User: How can an antibody grip a patch where exposed aromatic rings sit among charged and polar side chains? The target is NrdH-redoxin from Bacillota, and the binder is an Fv.

Target sequence: MDLKQVIFFAQKNGYETVEKLNNWNGYECYEPIMDSKKETEIGPPLLILVKGDKIRMSTPEEAFQQMDKC

Starting Fv: VH: EVKLQESGPSLVKPSQTLSLTCSVTGDSISLDSWSWIRQFPGNRLEYMGFVNFDGSTHYNPSLKSRISITRDTSKNQYYLDLNSVTTEDTAVYYCANNILDYWGQGTTVTVSS VL: DIELTQSPATLSVTPGNSVSISCRASQSLLTKFKINLLFWYQQKSHESPRLLIKYASELASGIPSRFSGSGSGTDFTLSINSVETEDLAVYFCQQSITSSDTFGGGTKLEIK

Backbone model:
Amino acid sequence: MDLKQVIFFAQKNGYETVEKLNNWNGYECYEPIMDSKKETEIGPPLLILVKGDKIRMSTPEEAFQQMDKC
Amino acid sequence: EVKLQESGPSLVKPSQTLSLTCSVTGDSISLDSWSWIRQFPGNRLEYMGFVNFDGSTHYNPSLKSRISITRDTSKNQYYLDLNSVTTEDTAVYYCANNILDYWGQGTTVTVSS
Amino acid sequence: DIELTQSPATLSVTPGNSVSISCRASQSLLTKFKINLLFWYQQKSHESPRLLIKYASELASGIPSRFSGSGSGTDFTLSINSVETEDLAVYFCQQSITSSDTFGGGTKLEIK
Repeated sequence: MDLKQVIFFAQKNGYETVEKLNNWNGYECYEPIMDSKKETEIGPPLLILVKGDKIRMSTPEEAFQQMDKC
Repeated sequence: EVKLQESGPSLVKPSQTLSLTCSVTGDSISLDSWSWIRQFPGNRLEYMGFVNFDGSTHYNPSLKSRISITRDTSKNQYYLDLNSVTTEDTAVYYCANNILDYWGQGTTVTVSS
Repeated sequence: DIELTQSPATLSVTPGNSVSISCRASQSLLTKFKINLLFWYQQKSHESPRLLIKYASELASGIPSRFSGSGSGTDFTLSINSVETEDLAVYFCQQSITSSDTFGGGTKLEIK
């Protein structure tokens, strides 16, 4: 799945863009990035997970597990 | 594979509330955003609104006072409620993911007195 | 609201010939990331819309290569090379640059 499609998914879910992270558990992982002028960054981080043609938001637990492997 | 299926009544009387269910399989609805679209006689498509992964909603301004989109993540379903319907609400109603690449088969709703 | 104007409203074509369908947007659909948020759908009788073209020019999975998309900003074209009888359908463009998606009025392709 190319980066343009991941950015579009992020935008439809209320984010502005993404940043690629290390792969985790067979997923390509992306950090969704908020528009800096729009809201504060309070709350647990979520990721965007890609495997094959499938794209979704992570759970909070998946996000913590990815961060722990860094 | 994500699959969506609409269900609900095919006939609703004017002034009543139209209530539809979208059942989703192959993905958890808590991990994406989900939309309702309708198609009028004569082919015109209208985007009605969506429910976000966090449960927040966005509605087409033309429907804002009448529309409610809700979900039940334990049943993996989301819902459309359209209040105070008229014959102008007669349409085929589709559920879809919010990027509009997975659509249900559509359900025809007729509003008739 | 972003208006999408499709032309023509109806096309009639002999199988084997090629056609083009125009979609014009009332404002640019090109994001700051250089992505055109313009999509094309095919809808056959008694079916839901099927995605044909993503991001103005990218062929969706499972779609025959006789379909193609072009354009950027406000002017977009769907082309069907060597039309087949199963291509009888209504074709819609759709924008997603705002949170309220809008659709073009549709183009009905008829087979002679």

Expert: It has to cover the rings while finding partners for the polar groups it removes from water. Here a target helix presents F8 and F9 alongside K12 and N13, with R56 and M57 on a nearby strand. Both the structures and the binding verdicts drawn from them are computed, not measured. HC and LC mark the binder's heavy and light chains, each numbered sequentially.

User: What does HC F53W do in the first round?

Expert: Predicted binding is much weaker than for the starting design. HC F53, in CDR-H2, nestles against target N13, Y15, L46 and M57. With tryptophan, the antibody has no reliable placement, perhaps because the larger ring does not fit this partly hydrophobic patch.

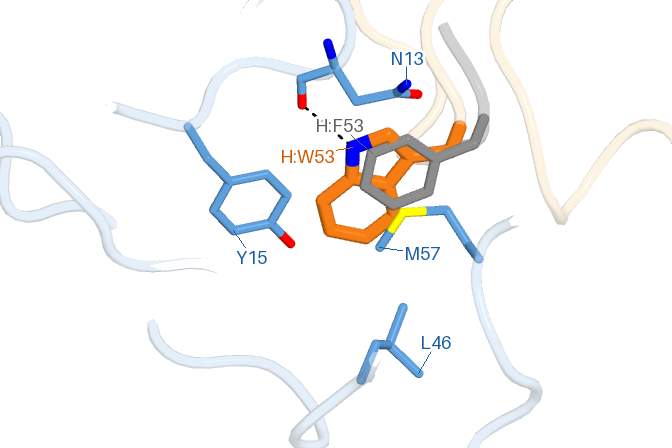
HC F53W beside target N13, Y15, L46 and M57, with the old side chain gray, the new one orange and target residues blue. The close-ups each come from a single predicted structure, whose polar contacts are dashed; the text counts only contacts that most of the models share.

User: And HC F53N?

Expert: It also comes out far behind in the prediction, with no dependable bound arrangement. A small amide probably cannot replace the ring against target Y15, L46 and M57. Together, the two substitutions suggest that both size and hydrophobicity matter here.

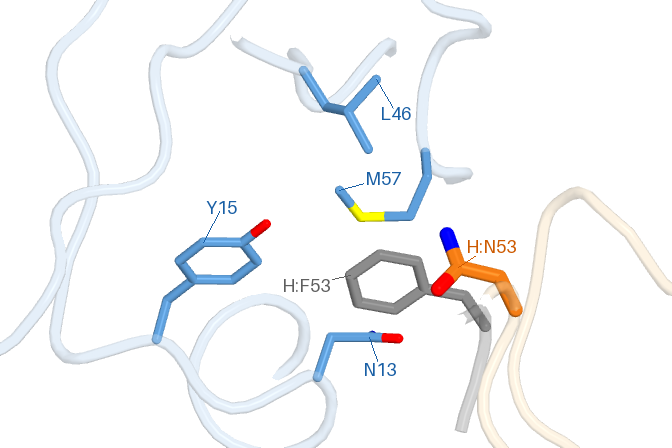
HC F53N laid onto the earlier design's pose, with target N13, Y15, L46 and M57.

User: What about HC L31R + LC Y55S?

Expert: The pair makes predicted binding much weaker. HC L31 ordinarily lies against target R56 and forms a backbone hydrogen bond with M57, while LC Y55 covers target Q5 and F8. Arginine could repel R56 and serine could leave F8 exposed, but the variant's contacts are too uncertain to tell.

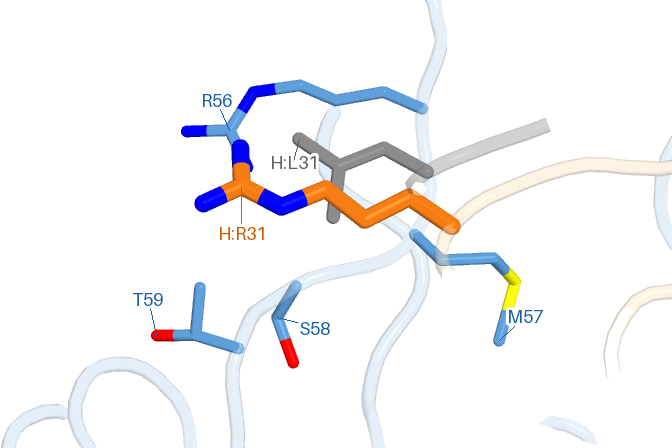
HC L31R with target R56, M57, S58 and T59.

User: How does LC S96G fare?

Expert: Far behind the running best in the prediction. This CDR-L3 serine touches target F8 and hydrogen-bonds to K12. Glycine removes the side chain and makes the backbone more flexible, either of which might explain why no convincing complex emerges.

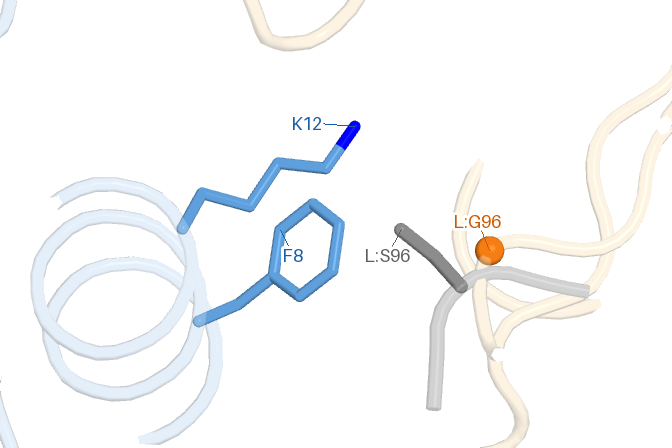
LC S96G with target F8 and K12.

User: Suppose the substitutions are LC K32M + LC S96T.

Expert: Predicted binding is far weaker, and the docking is uncertain. Methionine cannot keep the salt bridge from LC K32 to target E16. Threonine retains a hydroxyl but adds a methyl group that may crowd target F8 and K12. Either change could be responsible.

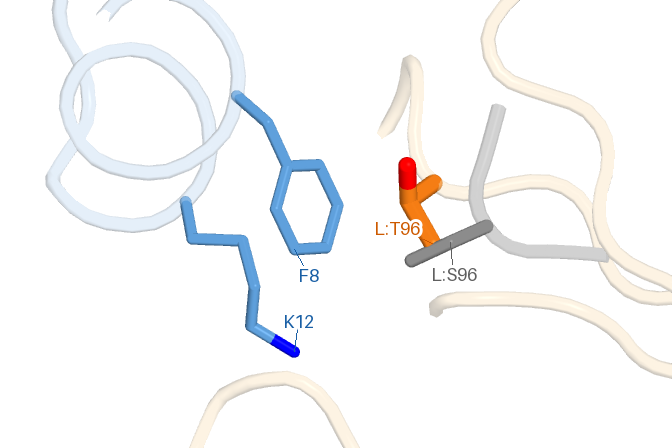
LC S96T beside target F8 and K12.

User: What happens with HC D27Y + HC L31H + LC Y55S?

Expert: This round comes out far behind in the prediction. It removes the HC D27 charge that pairs with target K54, the leucine against target R56 and the tyrosine ring over target Q5 and F8. No trustworthy structure shows what the replacements do. LC Y55S appears in two large setbacks, though never alone.

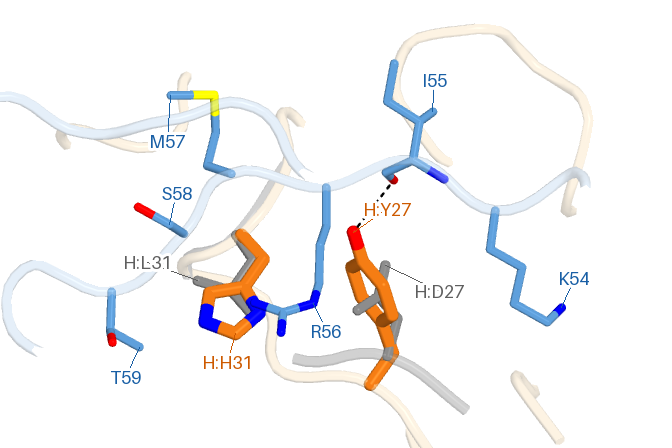
HC L31H and HC D27Y along the target stretch from K54 to T59.

User: And HC D27S + LC I35V + LC D101T?

Expert: Predicted binding is much weaker, with no settled position for the Fv. The original aspartates form salt bridges, HC D27 with target K54 and LC D101 with target K12, and both replacements are neutral. Valine also shortens the side chain touching target K4. Lost charge pairing is a plausible cause.

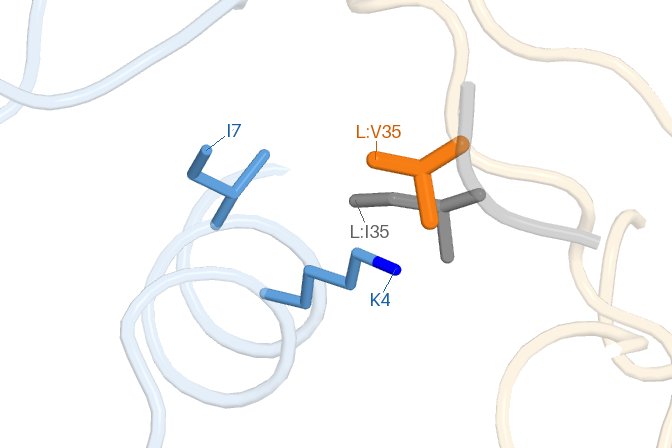
LC I35V with target K4 and I7.

User: What does HC N52S + LC S96A + LC D101S give?

Expert: A design far behind in the prediction, whose geometry is unresolved. HC N52 only grazes target K12 and N13, but LC S96 and LC D101 both give K12 a polar partner. Removing the hydroxyl and carboxylate together may make that lysine costly to bury.

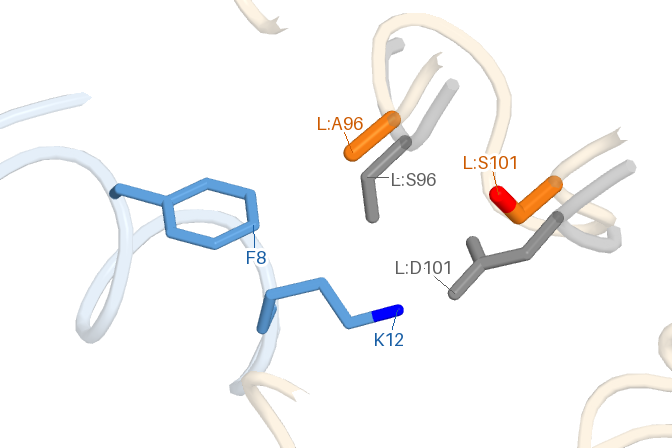
LC S96A and LC D101S with target F8 and K12.

User: How about HC S33E + LC F33L + LC D101N?

Expert: Again, predicted binding is far weaker. In the running best, HC S33 hydrogen-bonds to target N13, LC F33 rests on target I7 and T17, and LC D101 pairs with target K12. The variant cannot be placed reliably. A longer acid, a lost ring and a neutralized charge could each contribute.

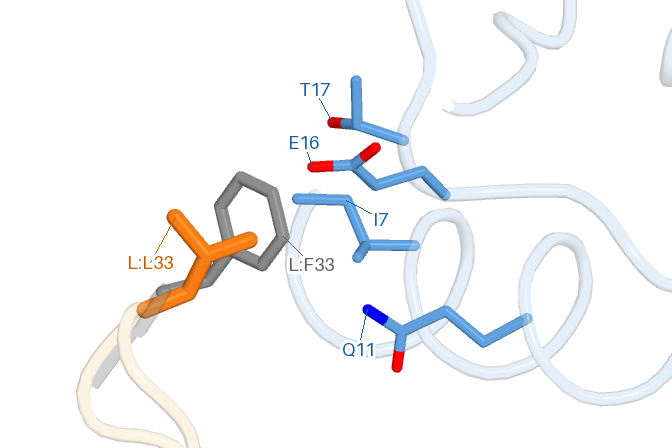
LC F33L laid onto the earlier design's pose, with target I7, Q11, E16 and T17.

User: What follows from HC L31Y + LC F39E + LC D101N?

Expert: The prediction puts it far behind, without a credible binding mode. LC F39 normally meets target F8, and a carboxylate is probably a poor substitute against that ring. The round also adds bulk near target R56 and removes the charge facing target K12, so the causes are entangled.

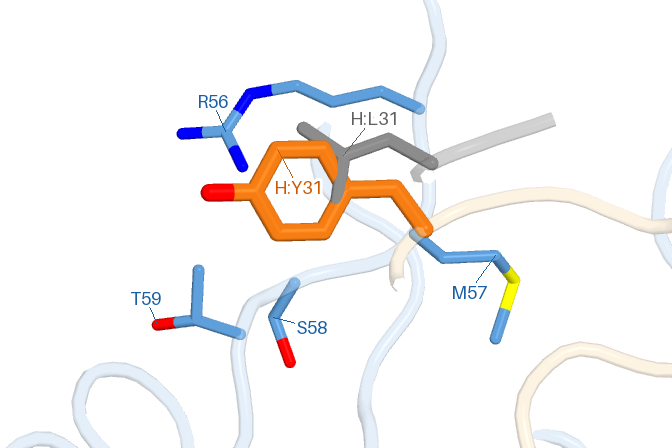
HC L31Y with target R56, M57, S58 and T59.

User: And HC L31F by itself?

Expert: Predicted binding is weaker. Phenylalanine keeps leucine's contact with target R56 and the backbone hydrogen bond to M57, and it also lies against target M57 and T59. The contacts do not explain the loss, but they show that touching more of the target need not help.

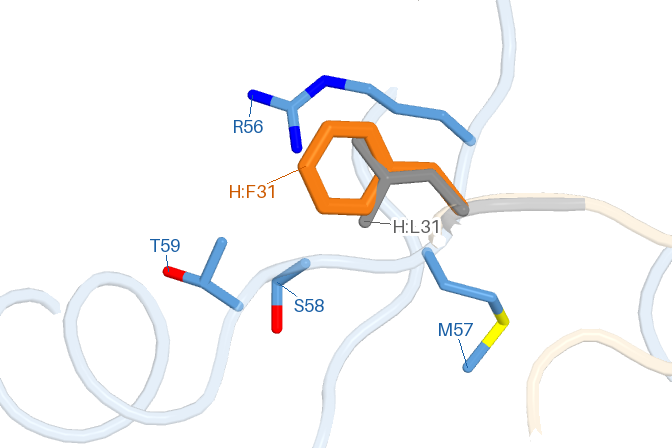
HC L31F beside target R56, M57, S58 and T59.

User: Where does HC L31E + LC K32Y + LC Y55R land?

Expert: Far behind in the prediction. Glutamate might in principle pair with target R56, where leucine sits, but no reliable complex supports that. Meanwhile, the LC loses its positive charge opposite target E16 and its tyrosine over target Q5 and F8, which may outweigh any benefit.

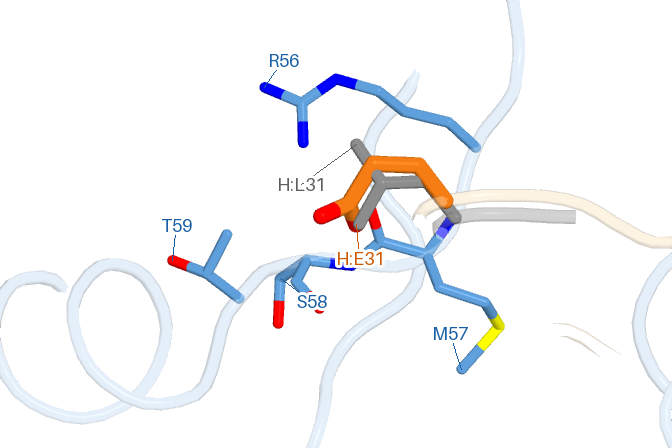
HC L31E laid onto the earlier design's pose, with target R56, M57, S58 and T59.

User: What about LC F39R + LC S96T?

Expert: These make predicted binding much weaker and leave the interface undefined. Both original residues touch target F8. Arginine would bring charge to that hydrophobic contact, while threonine would add a branch, so the pair may spoil the fit around the ring.

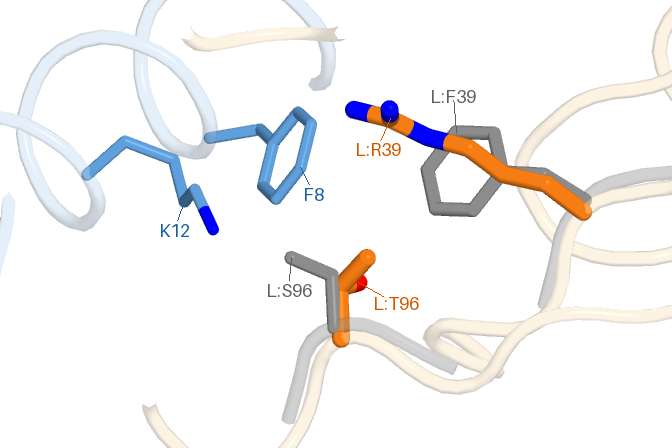
LC S96T and LC F39R laid onto the earlier design's pose, with target F8 and K12.

User: How does HC F53W + LC K32N + LC F33H compare?

Expert: It comes out behind in the prediction, so the starting design remains the running best. The substitutions enlarge the ring at target Y15, L46 and M57, remove the charge facing E16, and put a more polar ring by I7 and T17. The setback is smaller than for HC F53W alone, but with the placement uncertain, contacts cannot say why.

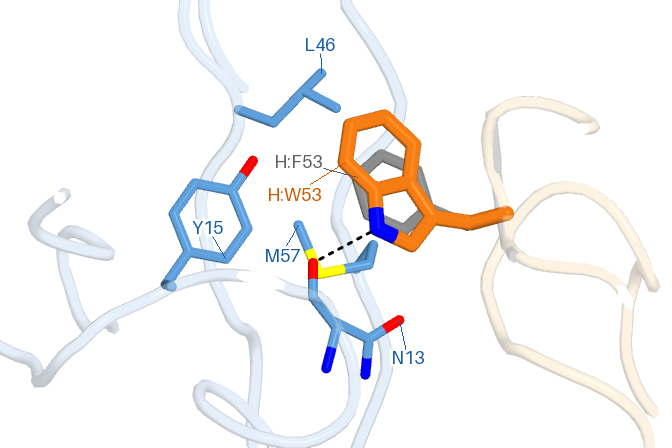
HC F53W with target N13, Y15, L46 and M57.

User: What happens with HC D32N + HC I99L?

Expert: Predicted binding is stronger, and this becomes the running best. HC N32 stays against target F9 and adds a hydrogen bond to the backbone of target I55. HC L99 keeps the contacts with target F8 and K12 and also reaches F9. Elsewhere, HC L31 gains contact with target T59, while LC F33 loses target I7. A neutral amide may suit the surroundings of F9 better than an acid, though leucine's shape could matter too.

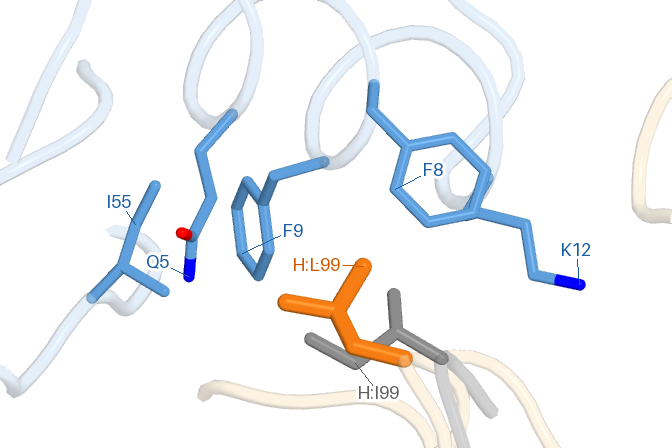
HC I99L with target Q5, F8, F9, K12 and I55.

User: From there, what does HC L31H + HC N32Q + HC L99T do?

Expert: It comes out ahead in the prediction, and all three substitutions carry forward. HC H31 retains target R56 and the backbone bond to M57 but gives up packing against M57 and T59. HC Q32 still touches target F9, without the bond to I55. HC T99 meets target F8 and K12 but no longer F9.

The gains appear nearby. HC S33 adds hydrogen bonds to the target K12 backbone and, through its own backbone, to N13, while HC N52 bonds to the target N13 backbone. HC G26 loses a backbone bond to target K54, and LC K32 stops packing against target E16. The HC loops may sit better on the helix, but no single substitution can take the credit.

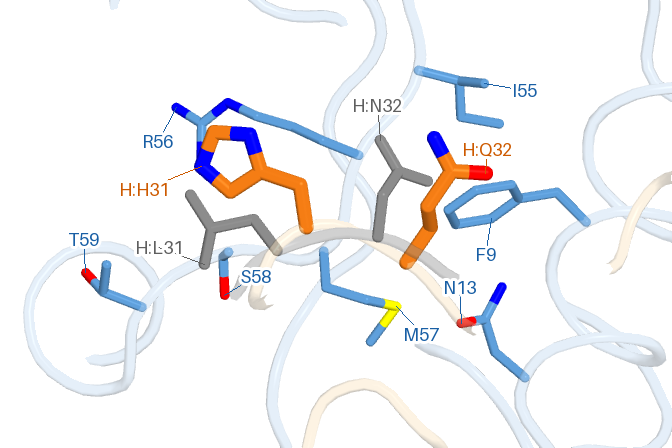
HC L31H and HC N32Q with target F9, N13 and I55 through T59.

User: And HC S33Y + HC T99E?

Expert: Predicted binding is far weaker than for the running best, which stays unchanged. No dependable complex results. Tyrosine may be too large where HC S33 hydrogen-bonds to target K12 and N13. Glutamate at HC 99 could attract K12, but it would also put a charge beside target F8.

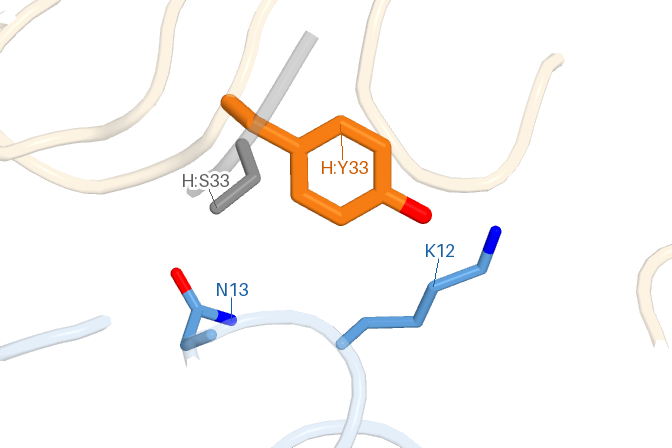
HC S33Y with target K12 and N13.

User: What does LC T31S do?

Expert: It comes out ahead in the prediction and is kept. Neither threonine nor serine makes lasting contact with the target, but neighboring LC K32 regains its packing against target E16. Removing a methyl group may let CDR-L1 settle differently, which would be an indirect effect.

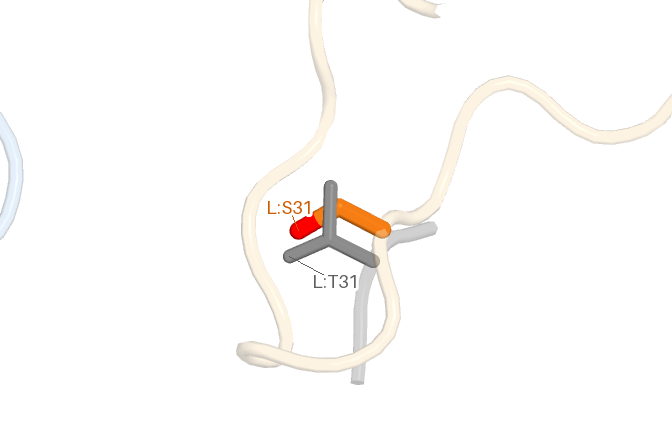
LC T31S, with no target residue close enough to draw.

User: Which design is best overall?

Expert: The one carrying HC L31H + HC D32Q + HC I99T + LC T31S relative to the start. Its predicted binding is much stronger than the starting design's, and its interface is modelled with confidence.

Final Fv: VH: EVKLQESGPSLVKPSQTLSLTCSVTGDSISHQSWSWIRQFPGNRLEYMGFVNFDGSTHYNPSLKSRISITRDTSKNQYYLDLNSVTTEDTAVYYCANNTLDYWGQGTTVTVSS VL: DIELTQSPATLSVTPGNSVSISCRASQSLLSKFKINLLFWYQQKSHESPRLLIKYASELASGIPSRFSGSGSGTDFTLSINSVETEDLAVYFCQQSITSSDTFGGGTKLEIK

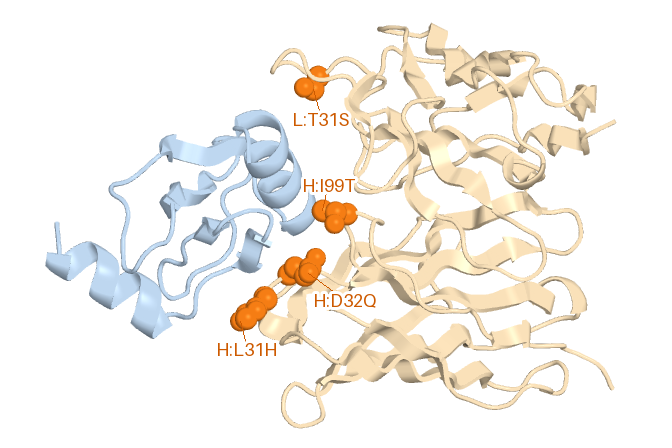
The whole final complex, with the target pale blue, the binder pale orange and side chains that differ from the start as orange spheres.

User: So what does this target want from a binder?

Expert: The predictions favor hydrophobic cover for target F8, supplied by LC L37, F39 and Y55, with a small serine at LC 96. They favor phenylalanine at HC 53 against target Y15, L46 and M57. Around these contacts, they favor matched polar partners: acidic LC D101 for target K12, basic LC K32 for target E16, and compact hydrogen-bonding residues at HC S33, N52 and N98 for target K12 and N13. Histidine, glutamine and threonine at HC 31, 32 and 99 are favored as a set, along with serine at LC 31.

The clearest things to avoid, because they appear as single substitutions, are tryptophan or asparagine at HC 53, glycine at LC 96 and phenylalanine at HC 31. With less certainty, since the changes come in combinations, the predictions also disfavor neutralizing LC D101, enlarging HC S33, and replacing the rings around target F8 with small or charged side chains.